# Nanobody edits against an Acidimicrobiia SRPBCC family protein

Target, an SRPBCC family protein from Acidimicrobiia: MVLRASASVEVRATPQEILEFVLDLDRYGQVDSKILAVGSVVGPDEAGRGRVRLWTRLKWTPPAPDAHTFELQRWSRLTFSGVARQPSRLILDFTGVVECQPSPDKTRVTHWYEMRFRGPFRLLERPHRAWLQQDLEEELQRVADWFDRP

Starting nanobody, numbered sequentially along the chain: QVQLVESGGGLVQPGGSLRLSCVASGFTLSSDDDDLYGWFRQAPGKEREGLSLIISDPSGRTSYSDSVKGRFTISRDNAKNTVYLQMNSLKPEDTAVYYCVANLPQGRLRYSYWGQGTQVTVSS

Structure prediction before any mutation:
């Protein structure tokens, strides 16, 4: 079973400004409460590829190391794929996408996830369904608010 | 102003132990599940590595990386506004600068604060 969440928001910024903010994970962690700490960010390279290492948690999961690869299609789309582990036990894997569609004064930002809980953590999948959708909506509203501030 | 100050680093032989301390100021350690404390390290030429985190909820949820599980223990003393890392069975590969981190809510946003680090050297 795969857990999915998706939301869109209008942001008063260019696609480049938005996607650069998403990749500036120390700052992006201010709007995404699932990011507990940023270990490293490598890239993007000339082809838009890179890696990150984080510590993350969801509502009822333990905090865990989280390793991602990403691909940036400048400046329209950013894809993340990764896994979260608690010492030698896989908690979940996921894919996330941030897409930007510009208009004259704004960018429509659409963000979605697919998450697959693993092993005993599969029992947490159903309780997270509503929470994850609401958390994503709040995350995107914080992104919009970020760019409305001086 | 939030500050984190690490201490307790130094030179130690393989198999030895050290206890790192991280004294916080500008905020109070609490049992709120919105707060996070932890330890990272970085060796020369390597990526920063997360070692252990604790969330300050009443259950005291903690996690450890595979590289330190069973050897290192995170703990806290809210009365002293201090987070600890007890490091046992130290190996040369544990040689690094060790950083304390806190992730705290302020309004609708969250902020990460880092100490300036303390050097740990494990050599025979």
């Amino acid at each position: 079973m795969v857990l999915r969440a998706s939301a869109s928001v209008e942001v008063r910024a260019t696609p480049q400004e938005i996607l650069e903010f998403v990749l500036d994970l120390d700052r992006y962690g201010q709007v995404d409460s699932k990011i507990l700490a940023v270990g490293s960010v490598v890239g993007p390279d000339e082809a838009g590829r890179g890696r990150v290492r984080l510590w993350t948690r969801l509502k009822w999961t333990p905090p865990a190391p989280d390793a991602h690869t990403f691909e940036l299609q400048r400046w329209s789309r950013l894809t993340f794929s990764g896994v979260a582990r608690q010492p030698s036990r896989l908690i979940l894997d996921f894919t996330g996408v941030v897409e930007c569609q510009p208009s004259p004064d704004k960018t429509r930002v659409t963000h979605w996830y697919e998450m697959r809980f693993r092993g005993p953590f599969r029992l947490l999948e159903r309780p997270h369904r509503a929470w994850l959708q609401q958390d994503l909506e709040e995350e995107l509203q914080r992104v919009a608010d970020w760019f409305d501030r001086p | 102003q939030v500050q984190l100050v690490e201490s307790g680093g130094g030179l130690v032989q393989p198999g030895g132990s050290l206890r790192l301390s991280c004294v916080a100021s500008g905020f109070t350690l609490s049992s709120d599940d919105d707060d996070l404390y932890g330890w990272f390290r970085q060796a020369p030429g390597k990526e920063r590595e997360g070692l252990s985190l604790i969330i300050s909820d009443p259950s005291g949820r903690t996690s450890y990386s595979d590289s330190v599980k069973g050897r290192f223990t995170i703990s806290r003393d809210n009365a002293k506004n201090t987070v600890y890392l007890q490091m046992n069975s130290l190996k040369p590969e544990d040689t690094a600068v060790y950083y304390c981190v806190a992730n705290l809510p302020q309004g609708r946003l969250r902020y990460s604060y880092w100490g300036q680090g303390t050097q740990v050297t494990v050599s025979s």

Every structure and binding outcome here was predicted by computation, and none was measured.

## Contacts across the three CDRs

The first candidate changed binder leucine 53 to phenylalanine in CDR2 and was predicted to bind far tighter than the starting design. Leucine had rested only on target Trp55, whereas phenylalanine also reached target Leu36 and Pro63. The broader ring probably filled this hydrophobic patch better, and the candidate became the current lead.

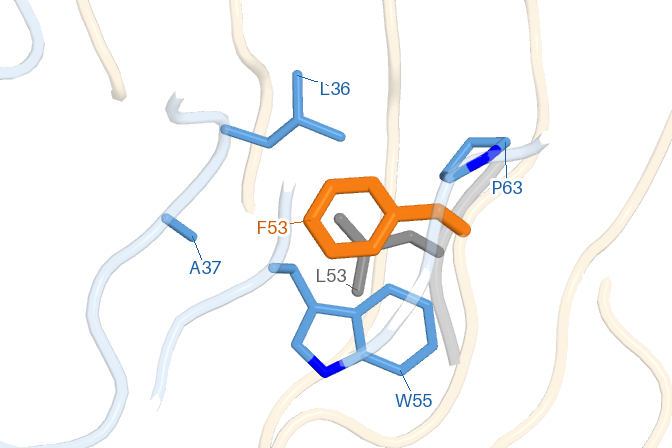
Leucine 53 to phenylalanine, with the old side chain in gray, the new one in orange, and target Leu36, Ala37, Trp55 and Pro63 in blue. These views use one predicted model apiece and draw its polar contacts as dashes; the description keeps to bonds found in a majority of the models.

After leucine 36 to valine in CDR1 and serine 112 to arginine in CDR3, the binder was expected to hold on more tightly than the current lead. Binder position 36 stayed against target Leu36. Position 112 traded a hydrogen bond to that residue's backbone for a salt bridge and backbone hydrogen bond with target Asp26, plus packing against Gly29 and Ala37. Arginine's reach and charge plausibly suited this site, but neither edit was tested alone. Both were carried forward.

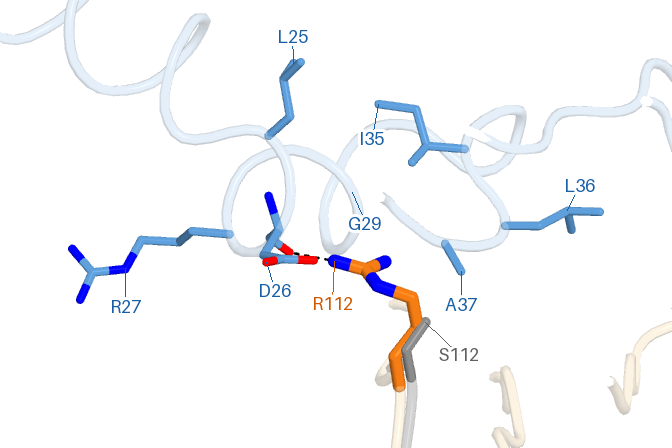
Serine 112 to arginine, with target Asp26, Gly29, Leu36 and Ala37.

Following aspartate 33 to glutamine in CDR1 and arginine 110 to leucine in CDR3, predicted binding was greatly reduced. Binder position 33 lost a glancing contact with target Arg57. Leu110 kept the backbone hydrogen bond to target Gln30 and added packing on Gln30 and Arg142, while the binder framework lost packing on target Val38 and Gly39. The pair was dropped.

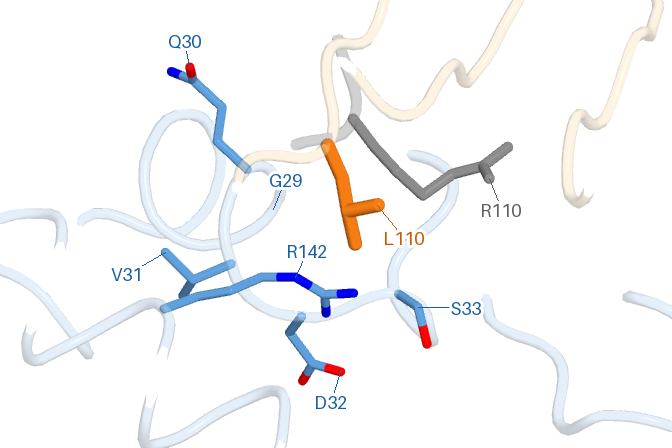
Arginine 110 to leucine, with target Gln30, Ser33 and Arg142.

Modelling indicated that phenylalanine 53 to tryptophan greatly weakened the interface. The new CDR2 ring kept its contacts with target Ala37, Trp55 and Pro63 and added Leu36, but binder Phe40 and Arg48 lost packing along target Val38 and Gly39. The extra bulk may have lifted the framework away.

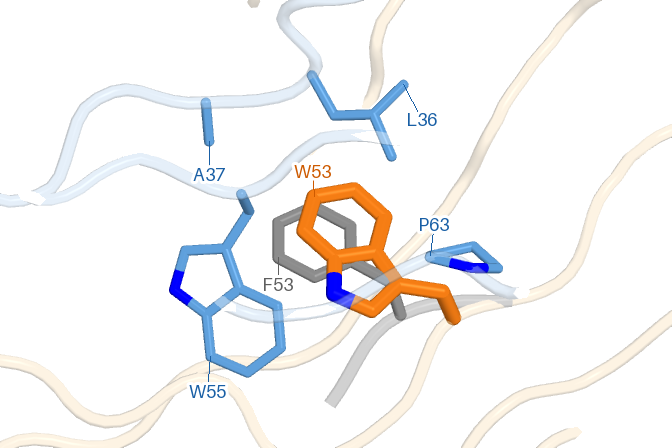
Phenylalanine 53 to tryptophan, with target Leu36, Ala37, Trp55 and Pro63.

The binder bearing asparagine 103 to aspartate in CDR3 was predicted to stick far worse than the current lead. Asparagine had hydrogen bonded to the backbone of target Ile35 and Leu36, which aspartate only grazed. The two are similar in shape, so the likely cause was swapping a hydrogen bond donor for a negative charge.

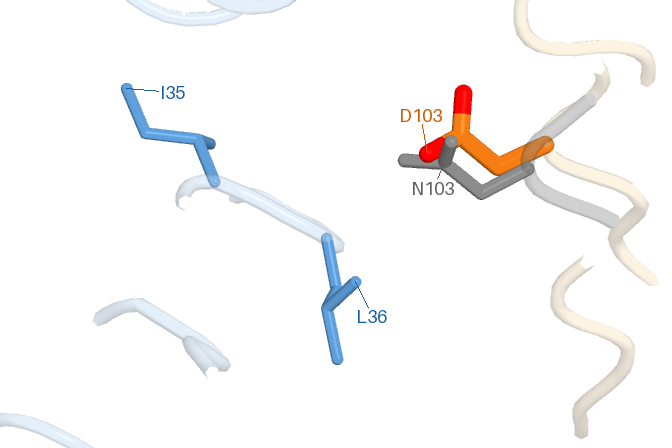
Asparagine 103 to aspartate, with target Ile35 and Leu36.

## Around target Arg57

The aspartate 33 to serine variant and the current lead were computed to bind about the same, and the edit was not kept. A marginal CDR1 contact with target Arg57 disappeared, while binder Asp57 formed a salt bridge to that arginine. Binder Asp33 appeared to contribute little.

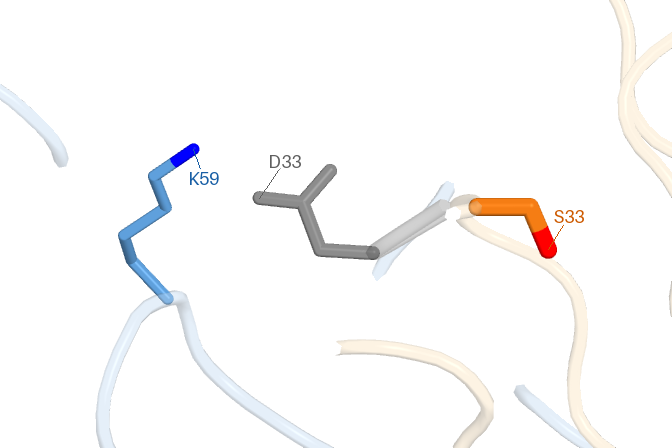
Aspartate 33 to serine, with target Lys59.

After aspartate 34 to tyrosine in CDR1, the modelled binder held on far more loosely. Aspartate had scarcely reached target Arg57, whereas tyrosine lay against it and formed a hydrogen bond. Binder Arg48 lost its packing on target Gly39, but the contacts did not clearly explain so large a drop.

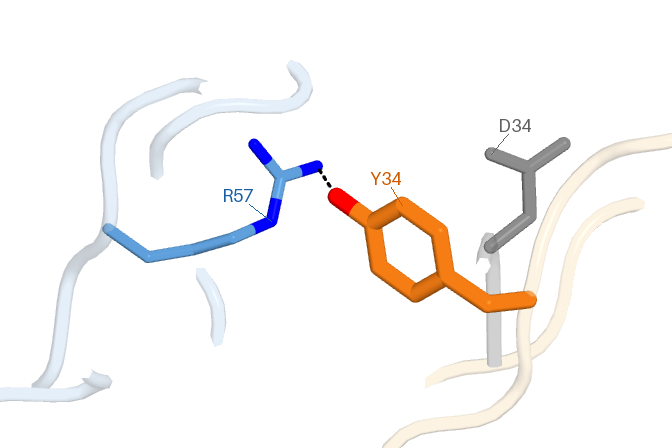
Aspartate 34 to tyrosine, with target Arg57.

Following arginine 61 to tyrosine in CDR2, predicted binding was reduced. Arginine had lain against target Trp60 and hydrogen bonded to the backbone of Lys59 and Thr61, while tyrosine touched only target Pro62. Losing that grip on the loop apparently outweighed any relief of charge repulsion from target Arg57.

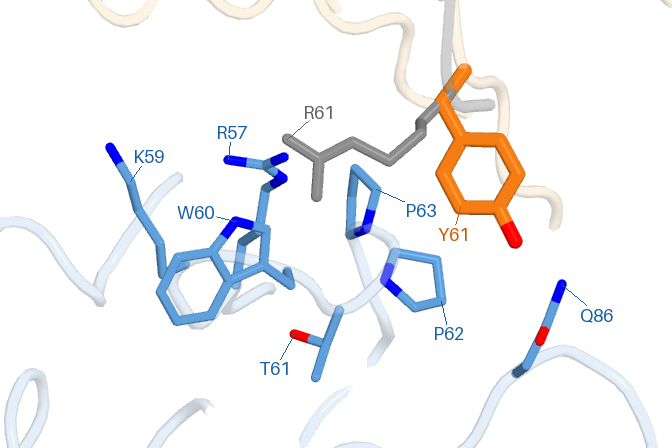
Arginine 61 to tyrosine, with target Arg57, Lys59, Trp60, Thr61 and Pro62.

## CDR3 and CDR2 along the target's helices and strands

In the model, asparagine 103 to methionine with arginine 112 to tyrosine greatly weakened the interface. Binder Met103 replaced its predecessor's hydrogen bonds with packing on target Leu36. Binder Tyr112 hydrogen bonded to the backbone of target Ile35 but gave up the Asp26 salt bridge. Either CDR3 loss could have been responsible.

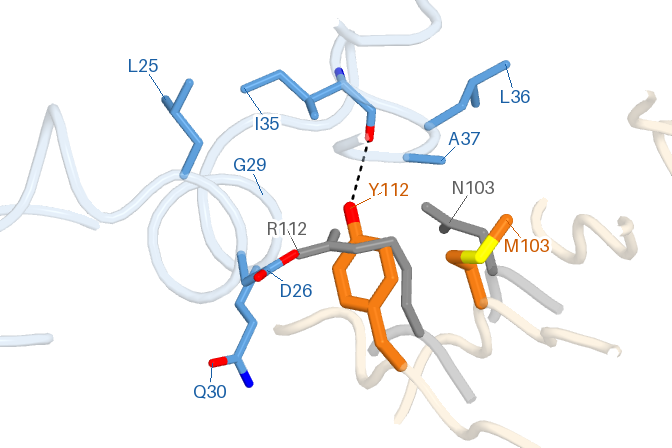
Asparagine 103 to methionine and arginine 112 to tyrosine, with target Asp26, Gly29, Ile35 and Leu36.

The binder bearing phenylalanine 53 to valine was expected to stick far worse. Valine still touched target Trp55 and Pro63 but no longer reached Ala37. Together with leucine and tryptophan, this suggested a patch that smaller aliphatic side chains underfilled and a double ring crowded.

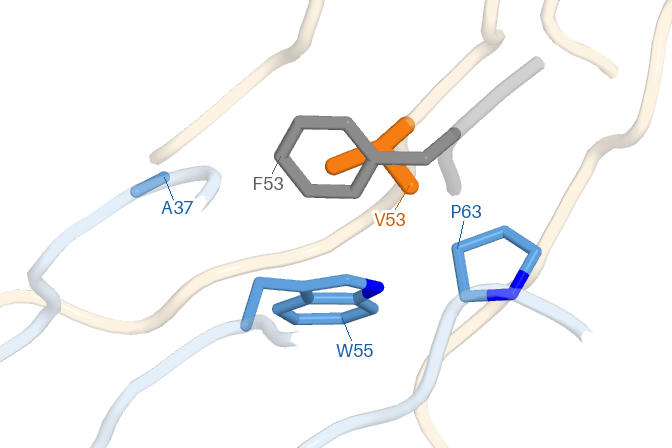
Phenylalanine 53 to valine, with target Ala37, Trp55 and Pro63.

Set against the current lead, the threonine 62 to aspartate variant was predicted to bind about equally and was not adopted. This CDR2 position hydrogen bonded to target Gln86 through its own backbone both before and after, which probably explained the tolerance.

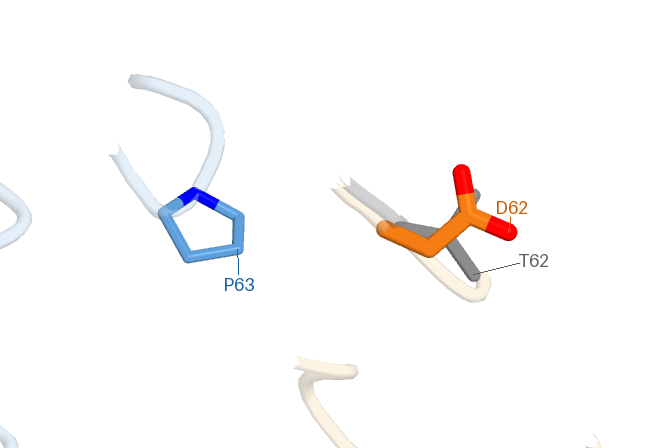
Threonine 62 to aspartate, with target Pro63.

After asparagine 103 to methionine and arginine 108 to serine, the binder was computed to hold on far more loosely. Met103 again lacked the hydrogen bonds to target Ile35 and Leu36. Binder Ser108, also in CDR3, kept its backbone bond to target Arg142 but lost the salt bridge to Asp145. Every candidate lacking Asn103 had fallen sharply, so the cost of removing Arg108 remained unclear.

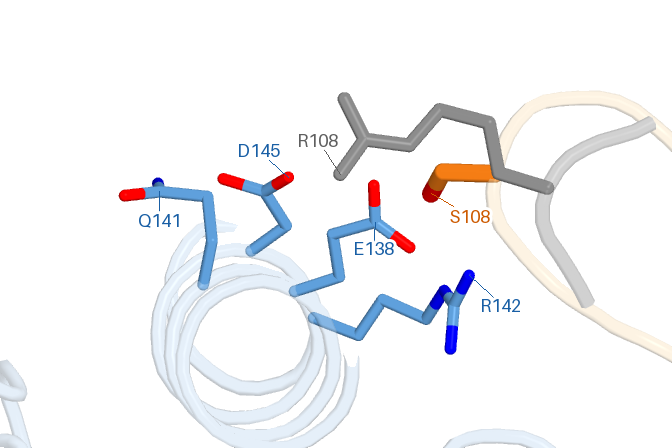
Arginine 108 to serine, with target Glu138, Gln141, Arg142 and Asp145.

Following leucine 109 to arginine in CDR3, modelled binding was reduced. Leucine had nestled against target Gln30 and Val31, and arginine exchanged the Val31 contact for one with Trp146. A charged side chain probably suited this partly hydrophobic spot less well.

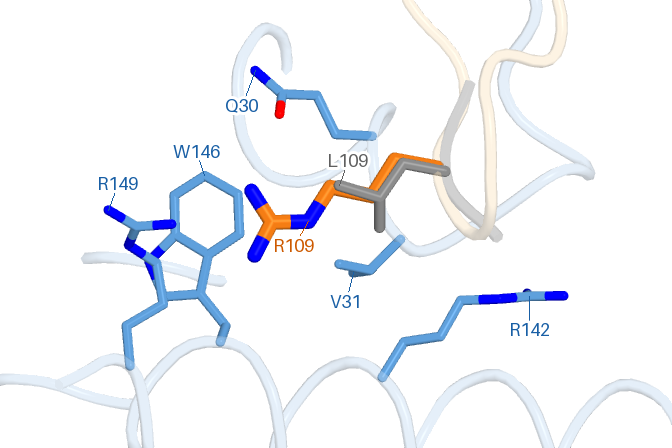
Leucine 109 to arginine, with target Gln30, Val31, Arg142, Trp146 and Arg149.

Arginine 110 to leucine, now on its own, greatly weakened the predicted interface, enough to account for the earlier result alongside Gln33. Leucine kept the backbone bond to target Gln30 and extended packing from target Ser33 to Gln30, Asp32 and Arg142. However, binder Phe40 and Arg48 again lost packing along target Val38 and Gly39, so the local gains may have shifted the binder's seating.

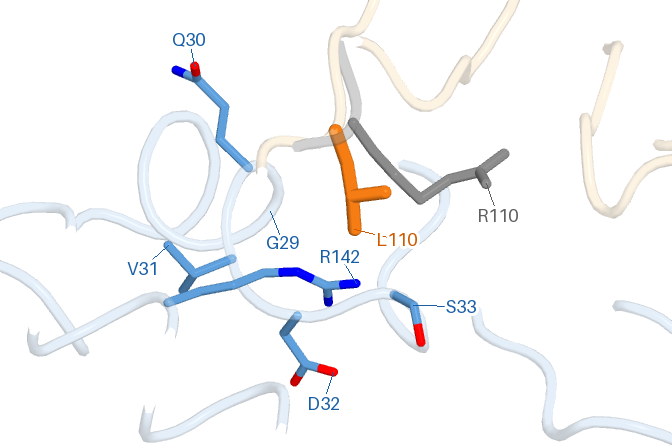
Arginine 110 to leucine, with target Gln30, Asp32, Ser33 and Arg142.

The binder bearing phenylalanine 53 to tyrosine and isoleucine 55 to phenylalanine was predicted to stick far worse. Both original CDR2 residues had leaned on target Pro63, and Ile55 also on target Arg57. The candidate could not be placed reliably on the target, so crowding by the larger side chains was only a guess.

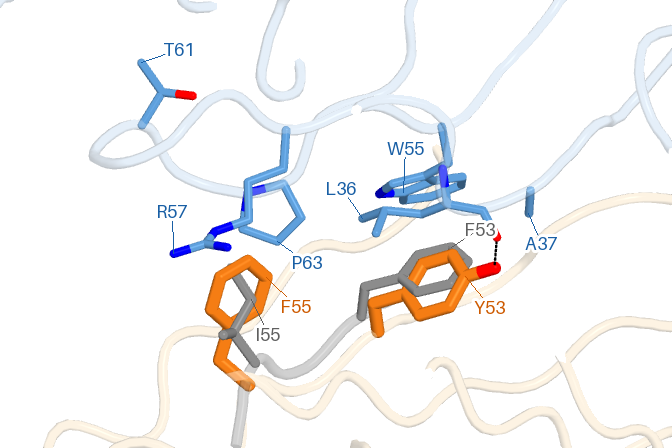
Phenylalanine 53 to tyrosine and isoleucine 55 to phenylalanine, with target Trp55, Arg57 and Pro63.

The variant with threonine 62 to glycine and arginine 110 to tyrosine was computed to bind much like the current lead and was not kept. Binder Gly62 lost the bond to target Gln86, and binder Arg61 lost its hydrogen bonds to the target loop. Tyr110 preserved the backbone bond to target Gln30 and lay against Gln30 and Ser33. Unlike leucine, it came with no loss of framework packing, which may explain the difference.

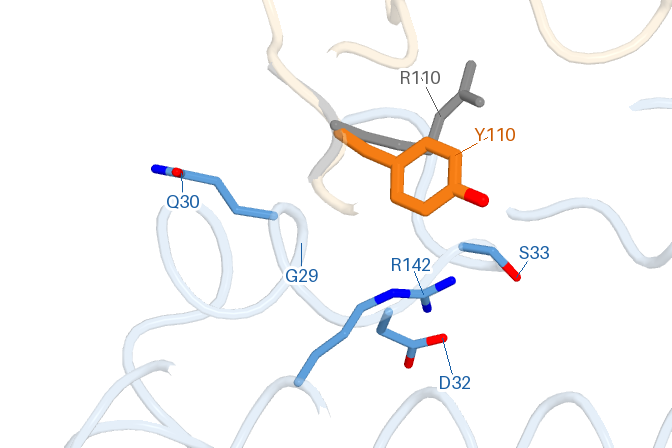
Arginine 110 to tyrosine, with target Gln30, Ser33 and Arg142.

After aspartate 33 to serine and arginine 112 to asparagine, the binder was expected to hold on about as tightly as the current lead, which stayed in place. Ser33 again made no lasting contact. Binder Asn112 gave up the salt bridge to target Asp26 and hydrogen bonded to the backbone of target Leu36, as the original serine had. The salt bridge therefore seemed dispensable in this combination.

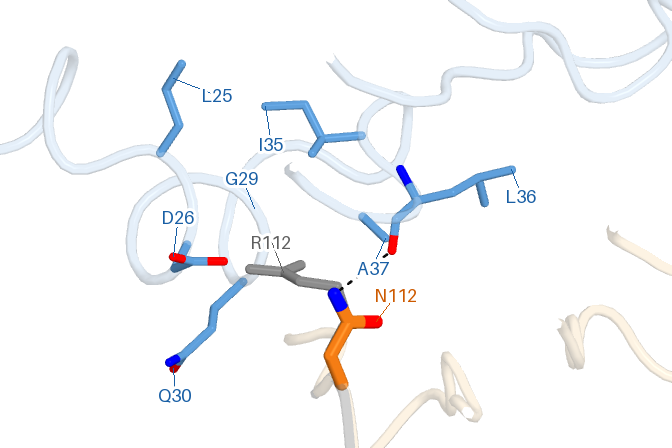
Arginine 112 to asparagine, with target Asp26, Gly29, Leu36 and Ala37.

## The whole interface

The best design carried leucine 36 to valine, leucine 53 to phenylalanine and serine 112 to arginine. It had a confidently modelled interface and was predicted to bind far better than the start.

Final nanobody: QVQLVESGGGLVQPGGSLRLSCVASGFTLSSDDDDVYGWFRQAPGKEREGLSFIISDPSGRTSYSDSVKGRFTISRDNAKNTVYLQMNSLKPEDTAVYYCVANLPQGRLRYRYWGQGTQVTVSS

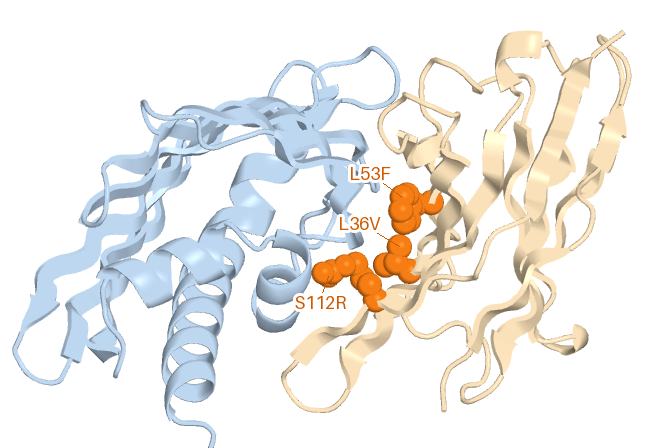
The final complex, with the target in pale blue, the binder in pale orange and the side chains that differ from the start as orange spheres.

The predictions favored phenylalanine at binder position 53, against target Ala37, Trp55 and Pro63, and asparagine at 103 to hydrogen bond with the target backbone. They also favored a long hydrogen bond donor at binder position 61 and a hydrophobic leucine at 109. Binder Val36 and Arg112 were favored as a pair, although asparagine at 112 and tyrosine at 110 were each tolerated alongside another edit. Binder positions 33 and 62 accepted change.

The predictions argued against smaller or bulkier side chains at binder position 53, replacing Asn103, leucine at 110 and tyrosine at 34. Added local contacts were no guarantee of stronger predicted binding, particularly when binder Arg48 lost its packing against target Gly39.